The target is the molecular chaperone Tir from Sutterella sp., and the sequence shown may be one domain of it. The site is a surface of helices and adjoining loops, addressed here by a 71-residue minibinder. None of these binders has been made or assayed, so all structures and outcomes are predictions.

Target sequence: MQAEELVKRFCEREGIPFEVNASGSFSLDCDGLTVNIRSHDEGRRLSFAGEVSHGAPGEDCEPLYRAMFEAQHLYAGTFGAVFSINPDTGVLTLFRMIECEGLELEGFFDQLGNFVTVLELWTRVVARYDPQKAPQAGEPEQPFPPFAGAIRV

Starting binder: ERIYFMFDDNFELQFVFPTDDGPTIITLDPSSPGRYSVSVEKDGEEKEYPSYEEAVDILVDPLLEFIRSRR

In silico complex, binder last:
């Protein structure tokens, strides 16, 4: 149906083999990030899935989980994706379901790029989150590159 | 302080950081397939960071500070 054809044409254009693994997913490496792509509903829908954490997060991560829930609220901060916890491994995951009707190869690239952007951002946030680090009092060093003018964050 | 997340039909993700003299807006813009840039806008001044790696790195520390502040 449409989902498999989209992935197949993507593989042809990128010069990579189209191979579905034993679990029924196509796995794509995006600069060290794995995105699993799966067909649903006889090819009418496709999903992207990726791991946000390396293993199950440790203790005292409620502020992190709260921020992730807030980011996905109404899809506003995740480009339509949602976070979840793999119940078998405890690994944090990002997931997006996409309708294939009217979706062309250029649209598929755009949607994949959006998913990878959110995945990269939150993978880095989760990897650097230290629940033992206290909130900083006072104004931190500028989080942006040096900039003429008085921007404070 | 509050970061606002925004997503619209233009395929932009905006982070709005309130500051003492008005908001600083950081836009993560996938302006072409597989490319992402960040623009910082304050009082009509805009600076663009066209590297994907730079765009993501600029956002990580403010997000971590935001997360820590919510304890």
């Amino acid at each position: 149906m449409q989902a498999e054809e989209l992935v197949k044409r993507f593989c042809e254009r990128e010069g990579i083999p189209f191979e579905v693994n034993a679990s029924g997913s196509f796995s794509l490496d995006c600069d060290g990030l794995t995105v699993n792509i799966r067909s649903h509903d006889e090819g009418r829908r496709l999903s992207f899935a990726g791991e946000v954490s390396h293993g199950a997060p440790g203790e005292d991560c409620e502020p992190l989980y709260r921020a992730m829930f807030e980011a996905q609220h109404l899809y506003a901060g995740t480009f339509g994706a949602v976070f979840s916890i793999n119940p078998d491994t405890g690994v944090l995951t990002l997931f997006r379901m996409i309708e294939c009707e009217g979706l062309e190869l250029e649209g598929f690239f755009d949607q994949l790029g959006n998913f990878v952007t959110v995945l990269e951002l939150w993978t880095r946030v989760v990897a650097r989150y230290d629940p033992q680090k206290a909130p900083q009092a006072g104004e931190p060093e500028q989080p942006f590159p040096p900039f003429a003018g008085a921007i404070r964050v | 302080e509050r970061i606002y997340f925004m997503f619209d039909d233009n395929f932009e993700l905006q982070f709005v950081f309130p500051t003492d003299d008005g908001p600083t807006i950081i836009t993560l813009d996938p302006s072409s397939p597989g490319r992402y840039s960040v623009s910082v806008e304050k009082d009509g001044e805009e600076k663009e960071y066209p590297s994907y790696e730079e765009a993501v790195d600029i956002l990580v520390d403010p997000l971590l500070e935001f997360i820590r502040s919510r304890r």

Each variant mutates the current lead, initially the starting binder, and is compared with it.

## Variant 1

Glutamate in place of Asp21 and isoleucine in place of Leu59 leave the score about level. Loop position 21 has no steady contact either way. In the binder's helix, Ile59 rests against target Leu121, which leucine only grazes, but the closer fit brings no evident gain.

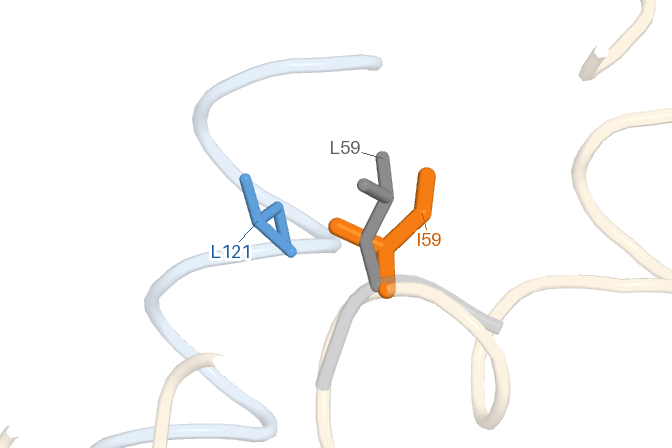
Isoleucine in place of Leu59 beside target Leu121, with the old side chain gray, the new one orange and target residues blue. Only one of the repeated predictions is pictured each time, with dashes for its possible hydrogen bonds; some don't hold up in repeat predictions, and the text doesn't count them.

## Variant 2

With arginine in place of Pro33, the calculation shows no preference. This loop gives up its packing on target Phe109 and merely brushes target Glu14 in a shifted pose, so the proline's contact seems dispensable here.

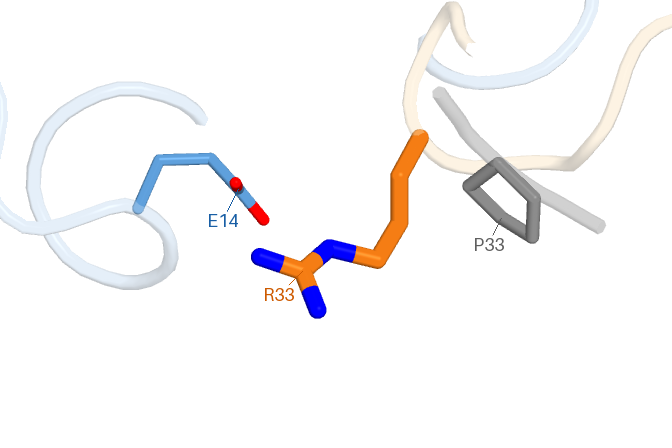
Arginine in place of Pro33 near target Glu14, with the old binder laid onto the new pose.

## Variant 3

Glutamine in place of both Lys42 and Tyr49, with phenylalanine in place of Leu63, is disfavored by the calculation. Only Leu63 has steady contacts beforehand, with target Leu121 and Val125. An aromatic ring might crowd that patch, but the variant's pose is too uncertain to tell.

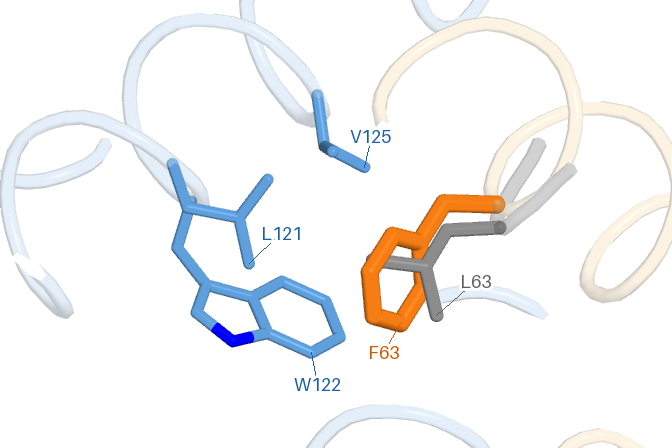
Phenylalanine in place of Leu63, with target Leu121, Trp122 and Val125.

## Variant 4

Asparagine in place of Asp57 is about as likely to bind, by the model. It removes the helix charge that pairs with target Arg128, though without a reliable pose the new contacts are unknown.

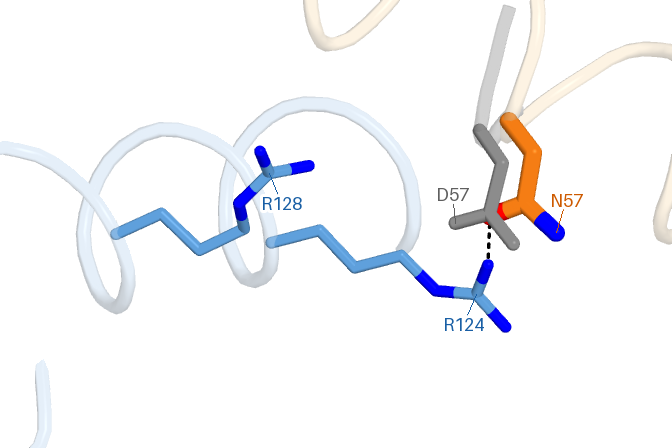
Asparagine in place of Asp57, with target Arg124 and Arg128.

## Variant 5

Isoleucine in place of Gln14, threonine in place of Glu46 and leucine in place of Arg68 are together superior by the score. Neither strand position has a steady contact. In the helix, Arg68 sits near the like charge of target Lys133, whereas leucine lies against target Tyr129. Trading repulsion for nonpolar contact plausibly helps, although the pose also shifts and binder Tyr36 gains a hydrogen bond to target Asn114. All three mutations enter the current lead.

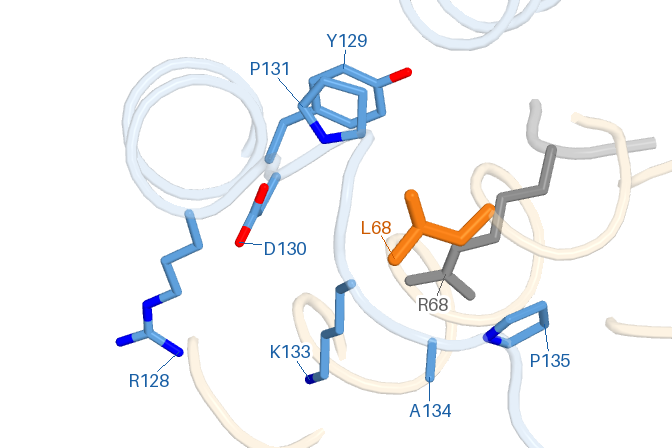
Leucine in place of Arg68, with target Tyr129 and Lys133.

## Variant 6

The calculation is indifferent to isoleucine in place of Met6. Methionine skims target Ala76 from the first strand, while isoleucine meets target Ala150 and Ile151. This added nonpolar contact is not rewarded, and the current lead stays.

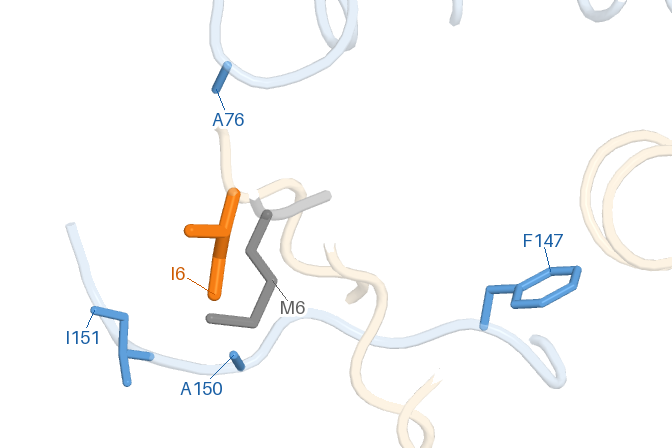
Isoleucine in place of Met6, with target Ala76, Ala150 and Ile151.

## Variant 7

Valine in place of Arg71 scores much the same. The binder's last residue loses hydrogen bonds to the backbone of target Pro131 and Lys133, but still touches both target Pro63 and Pro131 and adds Ala134. Those bonds appear replaceable.

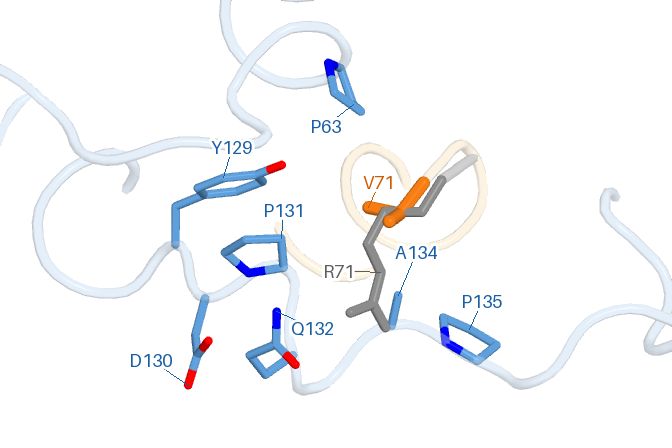
Valine in place of Arg71, with target Pro63, Pro131 and Ala134.

## Variant 8

Lysine in place of Tyr52 is more likely to bind, by the model, and is carried forward. The loop tyrosine only grazes target Glu120, and lysine likewise skims target Asp31 and Thr117, so direct contacts explain little. The gain may come from the shifted pose, where binder Tyr36 adds hydrogen bonds to target Thr117 and the Gly113 backbone.

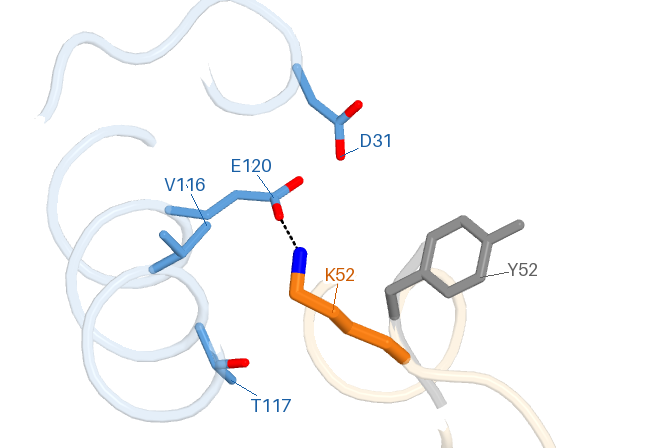
Lysine in place of Tyr52 near target Asp31, Thr117 and Glu120, with the old binder laid onto the new pose.

## Variant 9

Methionine in place of Leu28, serine in place of Tyr36 and tryptophan in place of Asp61 make a variant inferior by the score. Met28 sits closer to target Thr117, but the short serine loses the tyrosine's packing there and all its hydrogen bonds. Trp61 leans on target Arg128 and Phe144, giving up the salt bridge to Arg128. Either loss could matter.

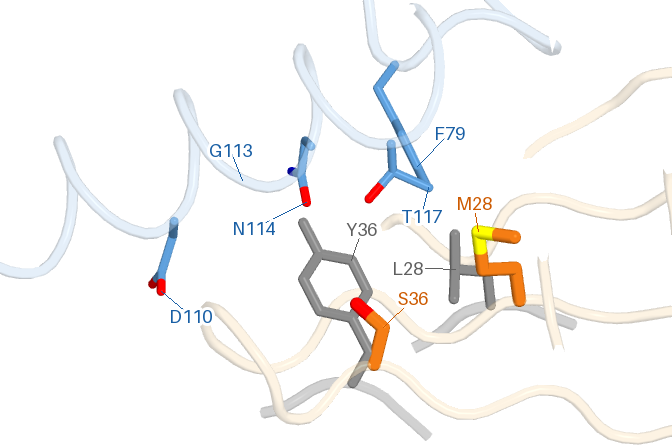
Serine in place of Tyr36 and methionine in place of Leu28, with target Phe79, Asn114 and Thr117.

## Variant 10

The calculation disfavors alanine in place of Leu13. From the second strand, leucine covers target Gly77 and Phe79, whereas alanine reaches only Phe79. Binder Phe15 also leaves target Leu121 as the pose moves. Hydrophobic bulk here probably helps seat the sheet against the target loop.

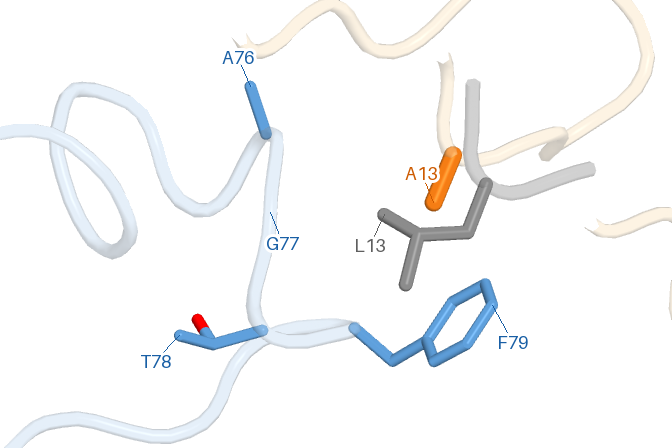
Alanine in place of Leu13, with target Gly77 and Phe79.

## Variant 11

With glutamate in place of Pro30, glycine in place of Asp61 and glutamine in place of Arg70, the binder is less likely to bind, by the model. Glu30 loses the proline's packing on target Phe79 and brings a negative charge near target Asp110. The other mutations remove salt bridges to target Arg128 and Glu70, respectively, and glycine may loosen the helix. These costs cannot be separated.

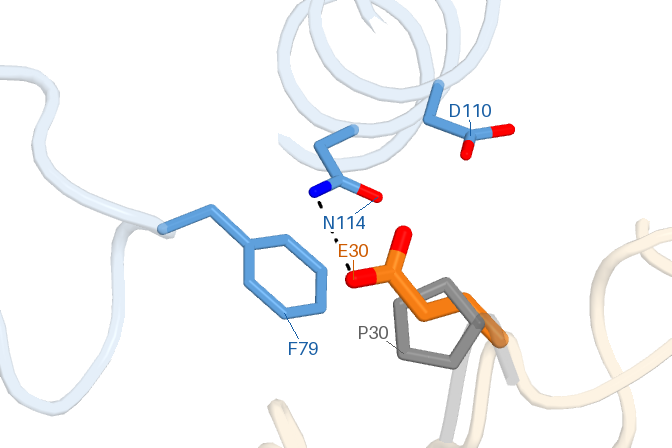
Glutamate in place of Pro30, with target Phe79, Asp110 and Asn114.

## Variant 12

Isoleucine in place of Phe7 plus threonine in place of Leu28 is inferior by the score. Ile7 keeps target Ala76 but misses Phe79, suggesting that the ring's reach is useful. Thr28, like leucine, makes only glancing contact. Binder Tyr36 loses its bonds to target Asn114, and a new salt bridge from binder Lys52 to target Asp31 does not compensate.

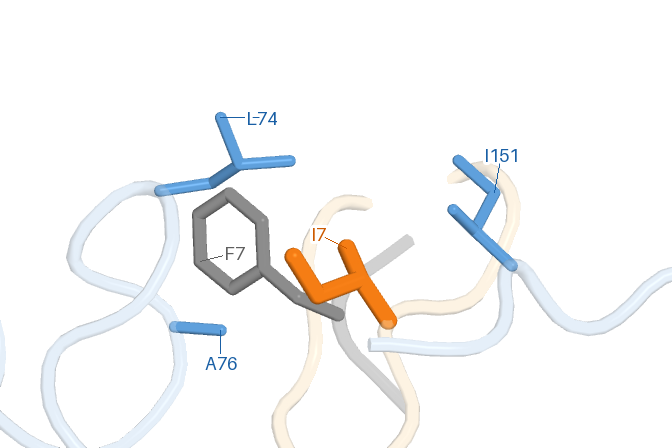
Isoleucine in place of Phe7 near target Leu74, Ala76 and Ile151, with the old binder laid onto the new pose.

## Variant 13

Alanine in place of both Glu12 and Val60, with histidine in place of Arg70, is disfavored by the calculation. Glu12 has little contact to lose. Ala60 retains target Arg124 but no longer reaches Arg128, and His70 gives up the salt bridge to target Glu70. Thinner helix packing and the missing charge pair are both plausible causes.

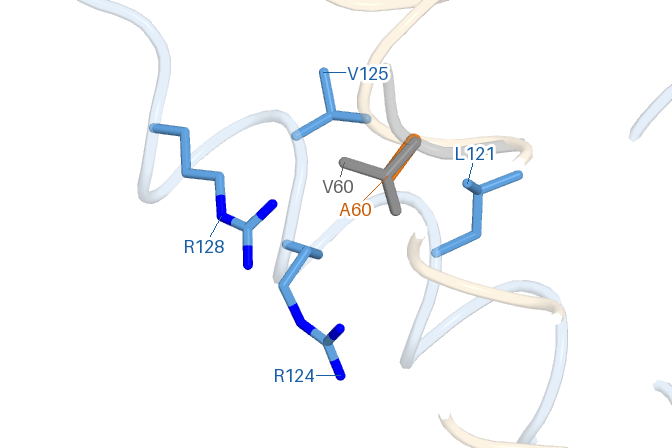
Alanine in place of Val60, with target Leu121, Arg124, Val125 and Arg128.

## Variant 14

Methionine in place of Phe15, glutamine in place of Leu59 and glutamate in place of Asp61 draw level with the current lead by the score. Met15 stays on target Leu121 while Gln59 withdraws. Glu61 keeps the salt bridge to target Arg128 and adds one to Lys133. Binder Tyr36 loses its bonds to target Gly113 and Asn114, so these seem inessential or offset.

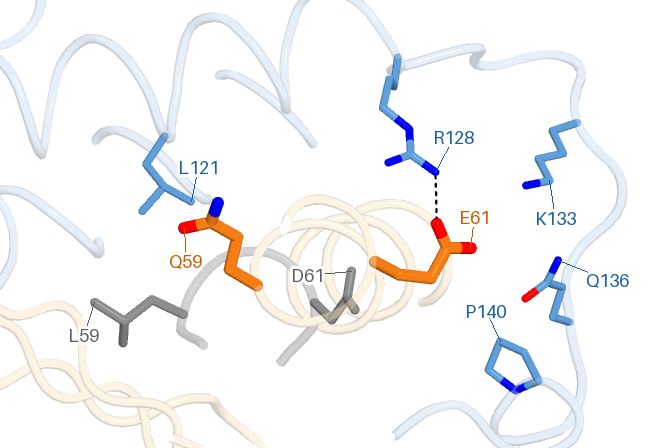
Glutamate in place of Asp61 and glutamine in place of Leu59, with target Leu121, Arg128 and Lys133.

## Variant 15

Leucine in place of both Pro30 and Val56 is strongly favored by the calculation. Leu30 keeps target Phe79 and extends to Thr117, plausibly filling the nonpolar space between them. Leu56 holds target Glu120 and Arg124 but leaves Leu121. In the shifted pose, binder Leu28 settles on target Thr117, the backbone of binder Glu53 bonds to target Arg124, and binder Asp57 pairs with target Arg128. Neither leucine is tested alone, and both join the current lead.

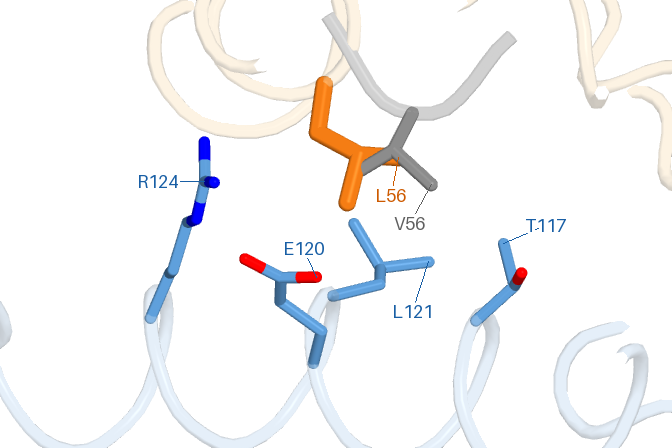
Leucine in place of Val56, with target Thr117, Glu120, Leu121 and Arg124.

## Variant 16

Asparagine in place of both Lys52 and Asp57, with alanine in place of Leu64, is superior by the score and becomes the current lead. Position 52 has no steady contact before or after. Asn57 exchanges salt bridges to target Arg124 and Arg128 for a hydrogen bond to Arg124, while binder Asp61 takes up Arg128. Ala64 keeps target Arg128 but loses Val125 and Tyr129, and binder Arg71 moves onto Tyr129. These exchanges do not clearly explain the gain.

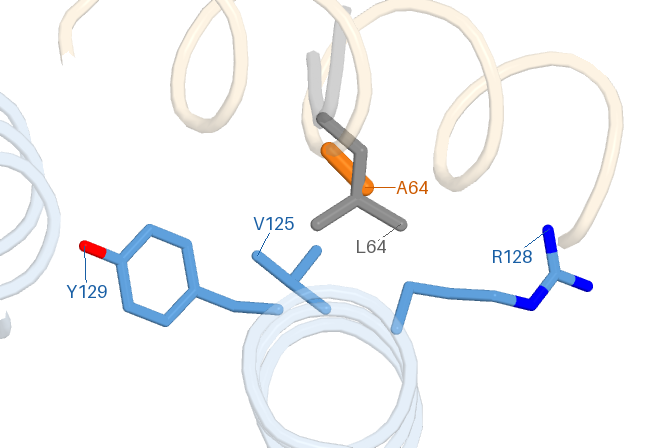
Alanine in place of Leu64, with target Val125, Arg128 and Tyr129.

## Variant 17

Glycine in place of Pro33 together with lysine in place of Val60 is far less likely to bind, by the model. In the current lead, Pro33 rests on target Asp110 and Asn114, and Val60 nestles among target Leu121, Arg124 and Val125. Lysine would force a positive charge into a largely nonpolar spot flanked by arginines, and glycine may slacken the loop. No dependable pose emerges to check either idea.

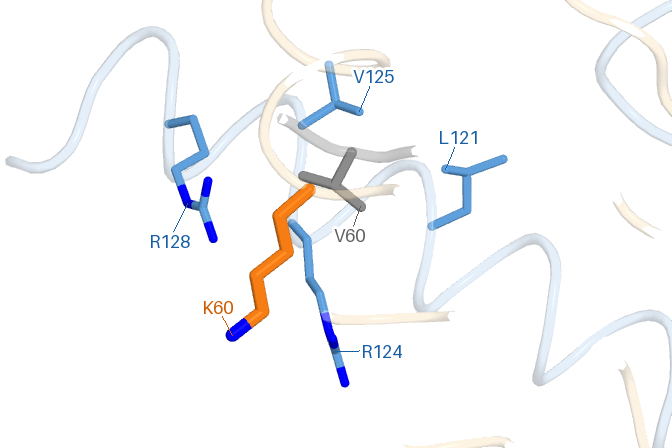
Lysine in place of Val60 among target Leu121, Arg124, Val125 and Arg128, with the variant laid onto the earlier design's pose.

## Variant 18

Arginine in place of both Lys42 and Glu45, with asparagine in place of Pro62, is neither favored nor disfavored by the calculation. None of these positions steadily touches the target before or after, which probably explains the tolerance.

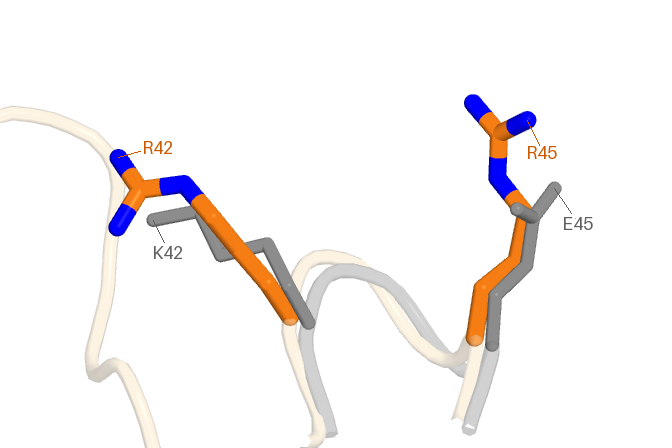
Arginine in place of Lys42 and Glu45, with no target residue close enough to be drawn.

## Variant 19

The score is inferior with tryptophan in place of Phe5, glycine in place of Glu53 and alanine in place of Ile67. Trp5 keeps target Ala71 and Ala76 while trading Glu70 for Trp122, and Gly53 preserves the backbone bond to target Arg124. Binder Ala67 still touches target Leu64 and Tyr129 but loses target Pro63 and Ala67. That lost packing may be responsible, though the larger ring could also contribute.

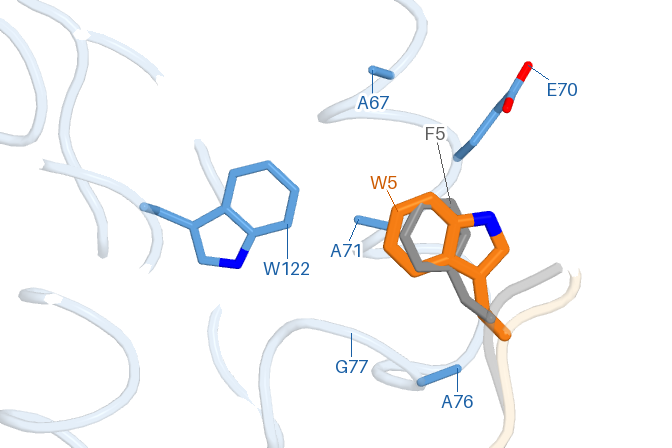
Tryptophan in place of Phe5, with target Glu70, Ala71, Ala76 and Trp122.

## The final design

The best design overall is variant 16, far superior to the start by the score and with a confidently predicted interface. It carries the new residues Ile14, Leu30, Thr46, Asn52, Leu56, Asn57, Ala64 and Leu68.

Final binder: ERIYFMFDDNFELIFVFPTDDGPTIITLDLSSPGRYSVSVEKDGETKEYPSNEEALNILVDPLAEFILSRR

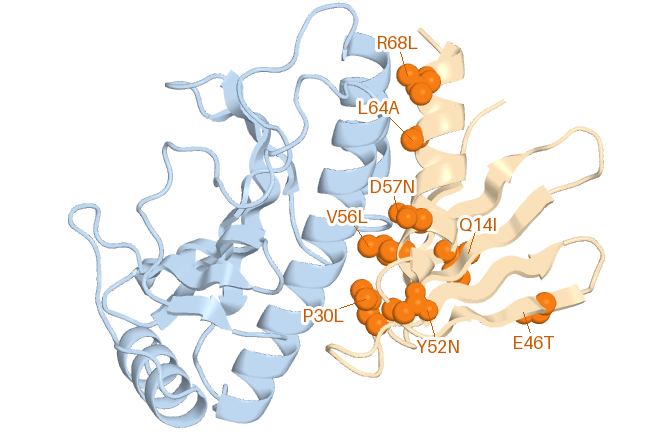
The whole final complex, with the target pale blue, the binder pale orange and side chains that differ from the start as orange spheres.

## What the target wants

The predictions favor hydrophobic cover around target Ala76, Phe79 and Thr117, supplied by binder Phe5, Phe7, Leu13, Leu28, Leu30 and Tyr36. Along the binder's helix, they favor aliphatic side chains: Leu56, Val60 and Leu63 across target Glu120 to Val125, and Ile67 and Leu68 against target Tyr129. Alanine suffices at binder position 64.

At the polar rim, the calculation prefers an acid at binder position 61, facing target Arg128, and arginine at 70, while 57 need not be charged. Most of these preferences come from combined mutations, so individual credit is uncertain.

The predictions argue against shrinking binder Leu13 and, more tentatively, Phe7, Tyr36, Val60 or Ile67. They also discourage an acid at binder position 30 and positive charge at 60 or 68. Extra contacts at the edge of the site do not by themselves improve predicted binding.